The starting design is a 67-residue helical minibinder that lies against the protein component of bacterial ribonuclease P, touching it mainly through helix 1.

Target sequence: MLPRHERLRRRKDFLACYQEGKTYAQAHLVLYVRPQASGRRFGFVVGKKVGKAVVRNRVKRRLRAACRECLPNLSDGFDAVFVARKNAAEADYHQLLREMQSLFQSAKVWKVSAEP

Starting binder: HFSEEQKAQLNLIAKLLEVLVFAGEISPEEAQRRYEKYEREIGSAGDSEKVFERIAKILLDMLGVLQ

Modelled complex:
Amino acid sequence: MLPRHERLRRRKDFLACYQEGKTYAQAHLVLYVRPQASGRRFGFVVGKKVGKAVVRNRVKRRLRAACRECLPNLSDGFDAVFVARKNAAEADYHQLLREMQSLFQSAKVWKVSAEP
Amino acid sequence: HFSEEQKAQLNLIAKLLEVLVFAGEISPEEAQRRYEKYEREIGSAGDSEKVFERIAKILLDMLGVLQ
Repeated sequence: MLPRHERLRRRKDFLACYQEGKTYAQAHLVLYVRPQASGRRFGFVVGKKVGKAVVRNRVKRRLRAACRECLPNLSDGFDAVFVARKNAAEADYHQLLREMQSLFQSAKVWKVSAEP
Repeated sequence: HFSEEQKAQLNLIAKLLEVLVFAGEISPEEAQRRYEKYEREIGSAGDSEKVFERIAKILLDMLGVLQ
């Protein structure tokens, strides 16, 4: 699970990511990344059109798990918000993880990918 | 023609509408219509901060973030 201090919670912190962050997109996920002095925090948005509460909670759990798997490869100094597209429940875990890795690489916070 | 505060408010409204489109909650056409409406409301408001807070709450509620 993500540590409590690595979770975005406040509306204003989500809004700052949308306002100040750069945007990256994949088939099932969109990422907003905002630079920070230190640390990193993650938020996950799953809209009502993804499905009923059970489905939305499953998508959120999968995104959190995929994010936790990525943590060892990530740099520091950013806030990130993932927005699930409405079709996100149709993707399996491996596809969501692969897209998440690609988004982190595009945002230049995936430190291992810079080494040949 | 907008103040710096109003520009920041409109930029954030545009980003929230963009998020709603990406999430599939509204169409791009609805996002454009909403933006034009909100731009007029912000530009004509005596207290644009109160208008902005109402708009942001509506859009965040559509995303389910405040639930």

All structures and outcomes here are computed rather than measured, so treat them as plausible but unverified predictions.

Along binder helix 1, L12, K15 and L16 cover a helical patch formed by target L15, Y18 and Q19. Binder V19 and F22 extend the interface onto target strand residues V30, Y32 and V83, and binder E18 hydrogen-bonds to that Y32. In the following loop, binder E25 meets target G47, K48 and K49. Binder L60 in helix 3, with V65 and L66 in the tail, adds contacts to target R11, L15 and V45.

L16K, compared with the starting design, is predicted to reduce affinity sharply. The leucine rests against target L15 and Y18, whereas the lysine variant cannot be placed reliably. A charge is probably costly on this hydrophobic patch, and L16 stays.

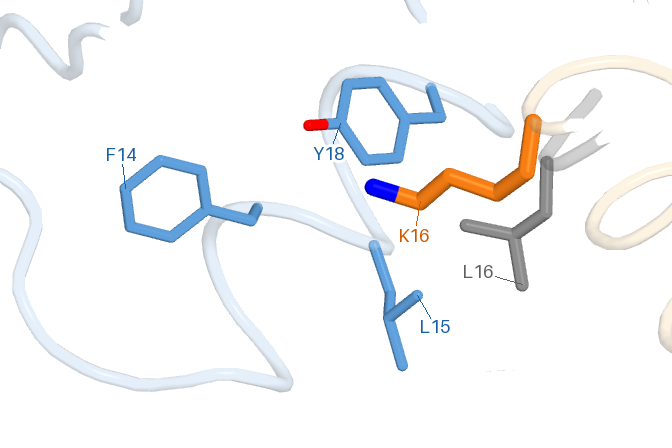
L16K laid onto the earlier pose near target F14, L15 and Y18, with the old side chain gray, the new one orange and target residues blue. The close-ups each come from a single predicted structure, whose polar contacts are dashed; only those that persist from model to model count as bonds in the text.

Consider E25Y next. It greatly helps predicted binding. Glutamate hydrogen-bonds to the backbone of target K48 and K49. Tyrosine instead bonds to the backbone of target G47 and A84 and lies against G47, K49, V50 and K86, suggesting that the site suits a ring with a polar tip. Elsewhere, binder F22 gains contacts with target T23 and R85, binder D61 forms a salt bridge with target K48, and binder E18 and F22 let go of target Y32. This becomes the best design so far.

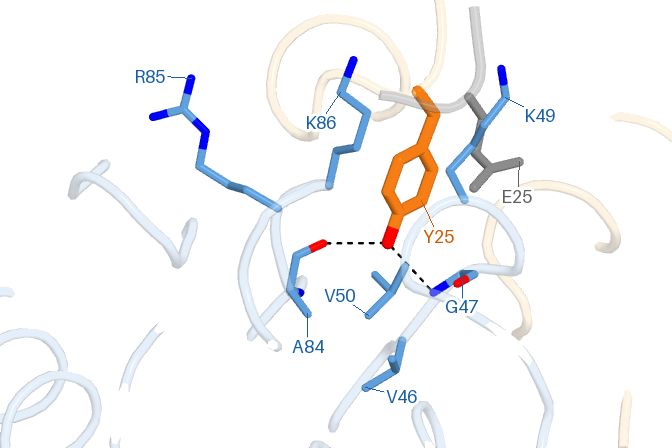
E25Y among target G47, K49, V50, A84 and K86.

With V19W and L60M, that design is expected to bind much more loosely. Tryptophan keeps valine's contacts with target Y18 and Y32, adds V81 and V83, and hydrogen-bonds to Y32. Methionine reaches beyond target R11 to F14 and L15, but binder L63 loses target V45. Extra bulk may disturb the fit despite the added contacts. Neither mutation is kept.

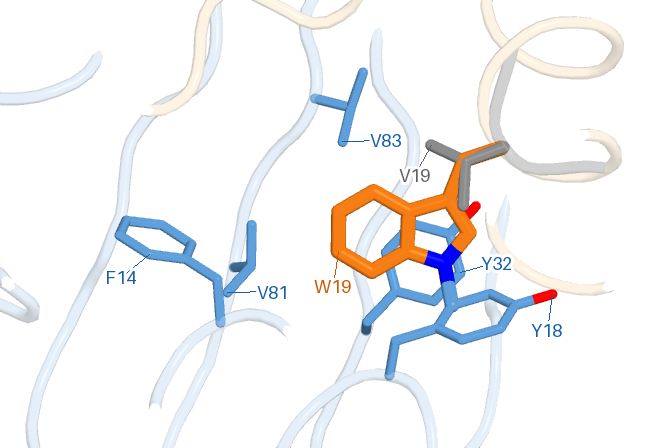
V19W beside target Y18, Y32, V81 and V83.

The V19F variant, built from the best design so far, is predicted to be much the weaker binder. Phenylalanine touches target Y18 and Y32 just as valine does. Binder L60 gains target Y18, while binder L63 again loses target V45. A ring here seems to displace other parts of the interface, so valine stays.

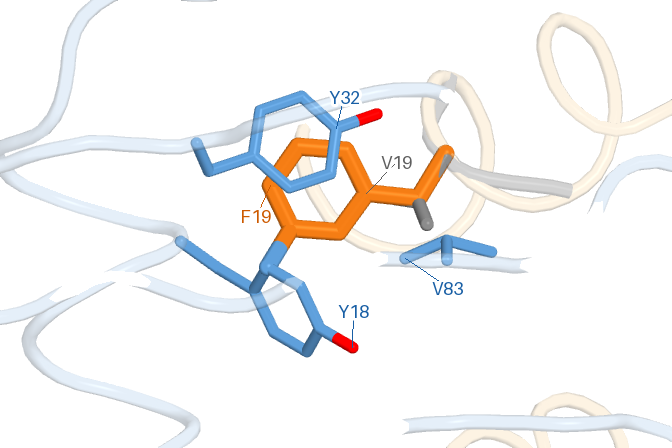
V19F beside target Y18, Y32 and V83.

For K15M, modelled binding is lower than for the best design so far. Both side chains lie along target Y18 and Q19, so the contacts do not explain the loss. Lysine is retained.

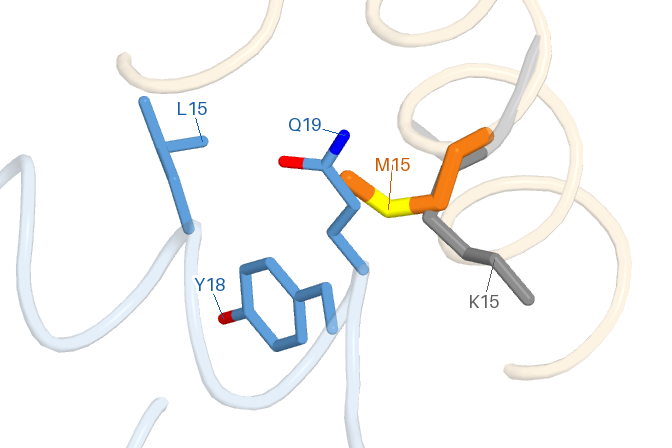
K15M near target L15, Y18 and Q19.

Y25F with E53K is predicted to reduce affinity, and both are dropped. Phenylalanine preserves the ring's packing and makes a backbone hydrogen bond to target K49, but it lacks the hydroxyl and loses the bonds to target G47 and A84. In binder helix 3, position 53 gives up a glancing contact with target R11. The links from binder D61 to target K48 and binder L63 to target V45 also disappear. The hydroxyl may matter, though E53K could share the blame.

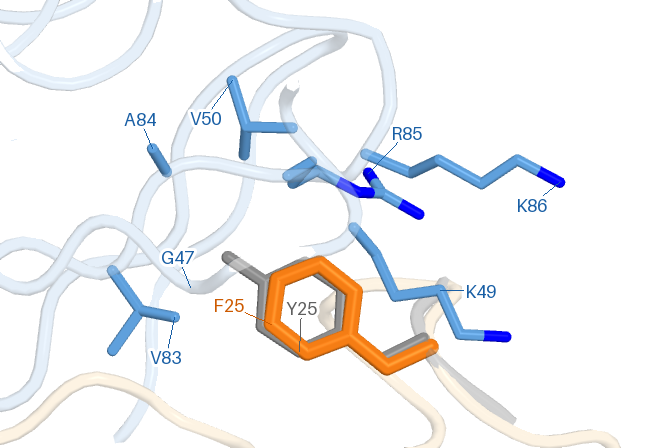
Y25F among target G47, K49, V50, A84 and K86.

Now take A23Q. It badly hurts predicted binding and is discarded. Alanine, at the end of binder helix 1, shares a backbone-to-backbone hydrogen bond with target K86. With glutamine, no dependable arrangement emerges, perhaps because such closely approaching backbones leave little room.

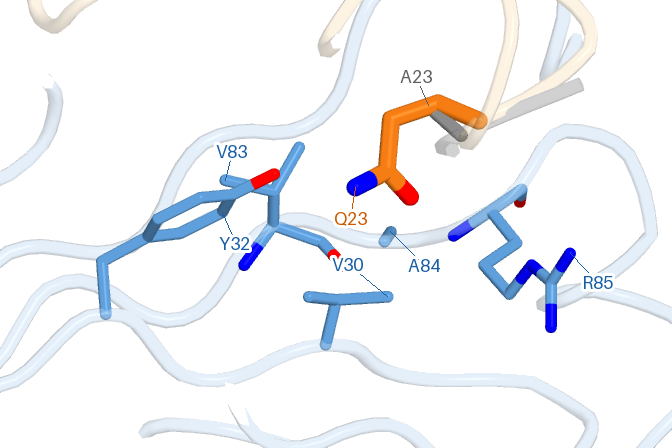
A23Q near target V30, Y32, V83, A84 and R85.

With K15F, the binder is expected to hold far more loosely than the best design so far. The ring keeps lysine's neighbours, target Y18 and Q19, so again the contacts offer no explanation. Since methionine also loses, this position may prefer a charged, water-friendly tip. K15 stays.

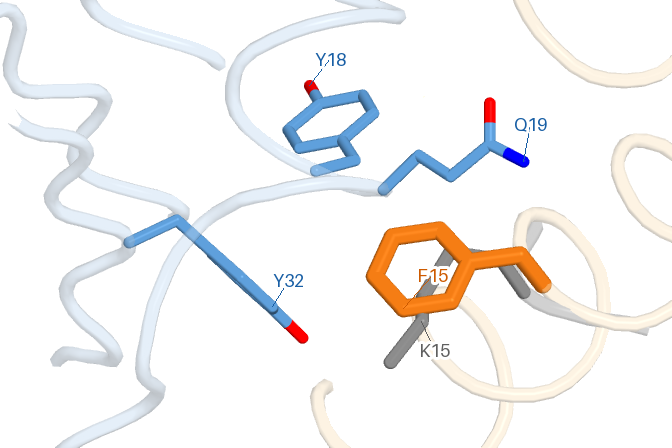
K15F near target Y18, Q19 and Y32.

The A23W variant is computed to be a far weaker binder and is set aside. Where alanine allows the backbone bond to target K86, tryptophan leaves the binder's placement uncertain. As with glutamine, crowding is a reasonable inference.

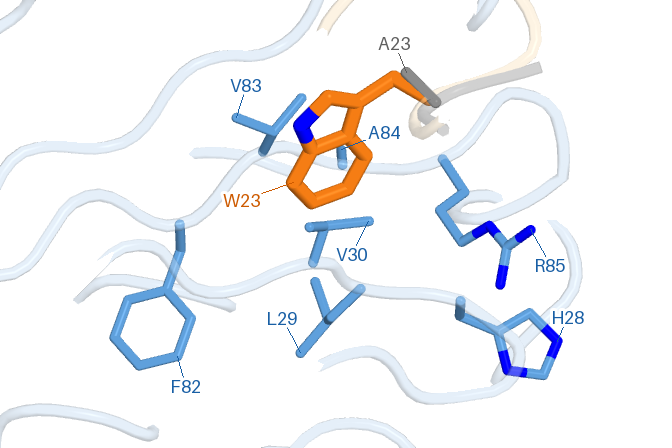
A23W laid onto the earlier pose near target V30, V83, A84 and R85.

For Y25W, predicted binding is much lower. No trustworthy bound structure replaces the one in which tyrosine bonds to target G47 and A84. Tryptophan is larger and holds its hydrogen-bond donor elsewhere, so it probably fits this site poorly. Tyrosine remains.

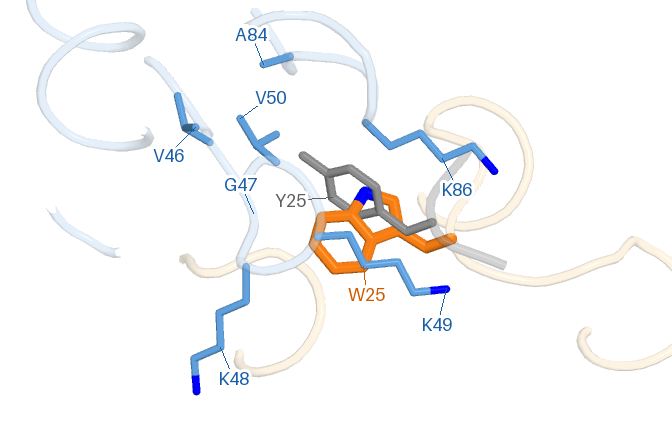
Y25W among target G47, K49, V50, A84 and K86.

F22I with L63A, compared with the best design so far, is predicted to roughly preserve affinity. Isoleucine trades target T23 for V30 and keeps the backbone bond to target R85. In binder helix 3, L63 touches target Y18 and V45 and bonds to the G47 backbone, whereas alanine only grazes target V45 through G47. Binder L12 also loses target L15. The mutations may offset each other or may each matter little, and neither is carried forward.

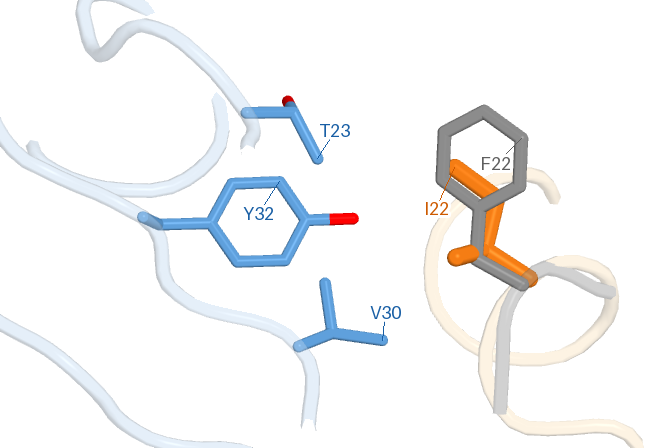
F22I beside target T23, V30 and Y32.

Turn to R40K. It leaves predicted binding about the same. This swap in binder helix 2 conserves the positive charge, and neither side chain consistently reaches the target. Arginine stays.

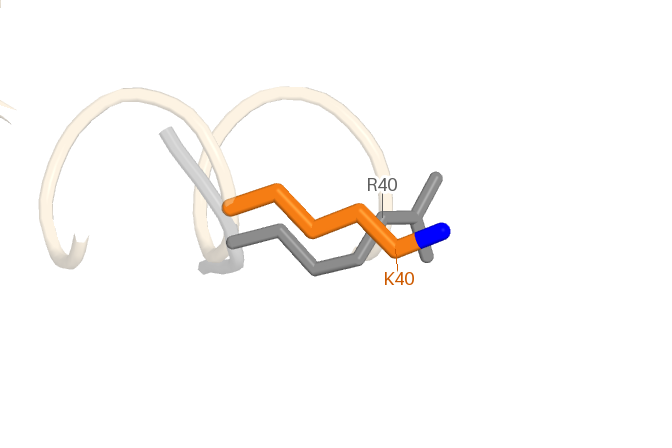
R40K, with no target residue close enough to draw.

With L16F and E53K, the binder is expected to bind more loosely. Leucine spans target L15 and Y18, but phenylalanine keeps only L15. Binder L12 loses target L15, and position 53 again stops brushing target R11. The ring may fit less well, or lysine may be unwelcome near arginine. The pair cannot separate these explanations, and both are dropped.

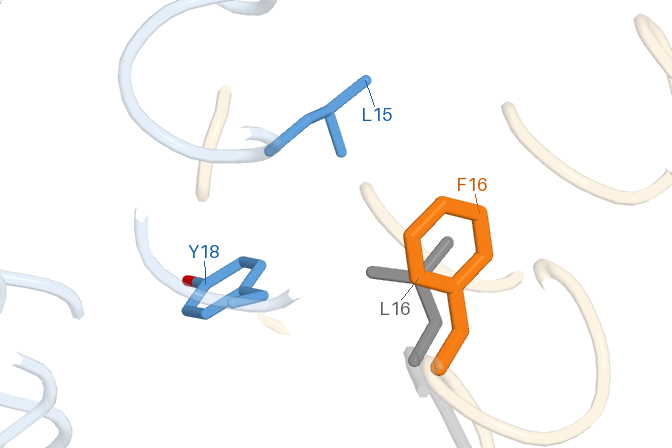
L16F beside target L15 and Y18.

The variant carrying F22L and K57S is predicted to be a stronger binder than the best design so far. Leucine, like isoleucine, exchanges target T23 for the hydrophobic V30 and retains the backbone bond to R85. In binder helix 3, K57 has no lasting partner, while serine hydrogen-bonds to target R11 and removes a positive charge nearby. Either mutation could be responsible, and both join E25Y.

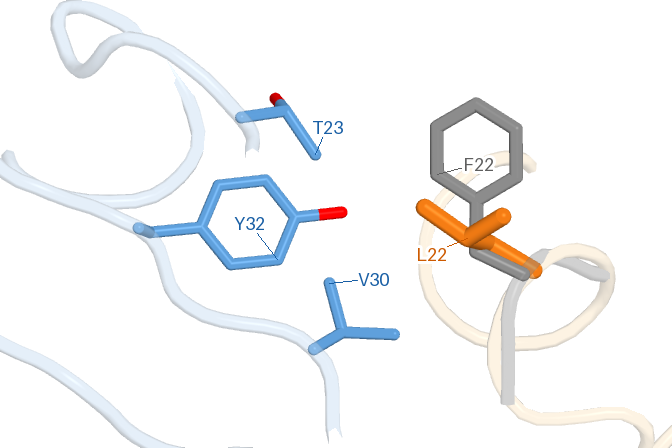
F22L beside target T23, V30 and Y32.

For L66P on this new background, modelled binding is higher. By now L66 in the binder's tail has no stable contact, whereas proline rests on target F14 and makes a backbone hydrogen bond to target R11. Proline's restricted backbone may help position the tail. The mutation is kept, even though binder K15 loses target Q19, and binder E53 and D61 lose their respective salt bridges to target R11 and K48.

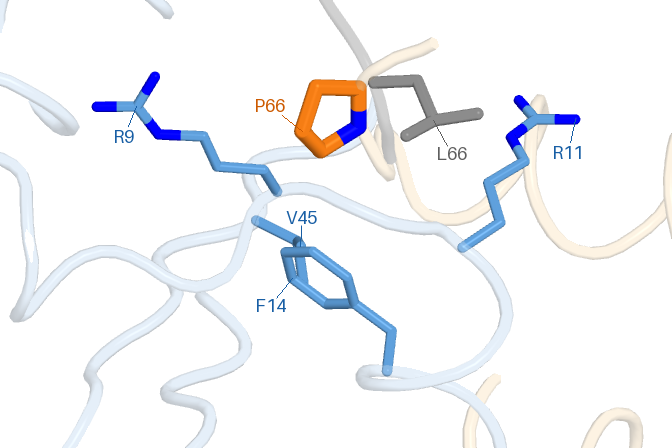
L66P near target R9, R11, F14 and V45.

A23D with Y25N is predicted to reduce affinity greatly. Aspartate keeps the backbone bond to target K86 but presses a charged side chain against the hydrophobic target V83. Asparagine touches only target K49, giving up tyrosine's hydrogen bonds and most of its packing. Both changes are plausibly costly, and neither is kept.

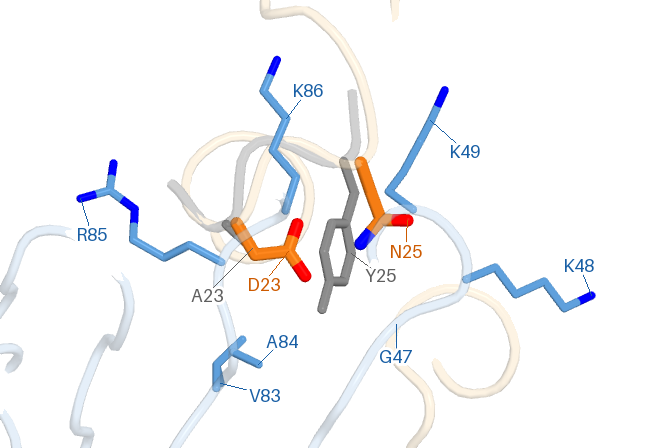
Y25N and A23D near target G47, K49, V83, A84 and K86.

Consider V19A with G24K. The pair helps predicted binding and is carried forward. Alanine keeps target Y18 and Y32 but releases V83. In the binder loop, glycine only skims target K86, while lysine lies against target R85 despite their like charges. Binder E53 regains its salt bridge to target R11, binder Q67 hydrogen-bonds to that arginine, and binder K15 loses target Y18. A smaller residue 19 may ease the fit, consistent with the losses in variants bearing rings there, but neither mutation is tested alone.

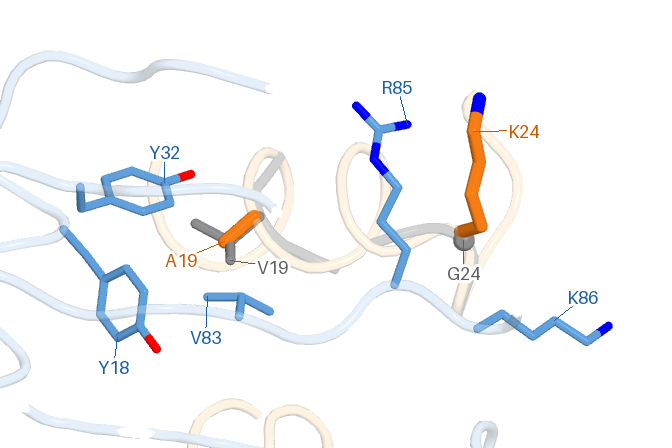
V19A and G24K near target Y18, Y32, V83, R85 and K86.

The best design overall carries V19A, F22L, G24K, E25Y, K57S and L66P. It is predicted to bind far better than the start, with a confidently modelled interface.

Final binder: HFSEEQKAQLNLIAKLLEALVLAKYISPEEAQRRYEKYEREIGSAGDSEKVFERIASILLDMLGVPQ

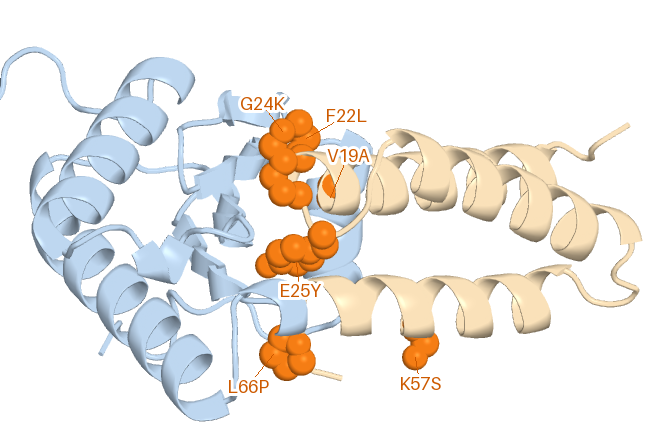
The final complex, with the target pale blue, the binder pale orange and side chains that differ from the start as orange spheres.

Against this target, the predictions favor a binder with compact hydrophobic residues along helix 1: leucines at 12 and 16 for the patch around target L15 and Y18, a small residue at 19 against target Y18 and Y32, and leucine at 22 against target V30. They favor alanine at binder 23, whose backbone pairs with target K86, and most clearly tyrosine at 25, which combines packing with bonds to the target backbone. Binder L60, L63 and V65 extend the hydrophobic surface, while E53 and Q67 give target R11 polar partners. Proline is favored at binder 66, although its direct contacts do not persist in the final model. Support for binder A19, L22, K24 and S57 comes only from paired mutations.

In the binder, the predictions argue against lysine at 16, methionine or phenylalanine at 15, aromatic rings at 19, larger side chains at 23, and replacing the tyrosine at 25, even with another ring.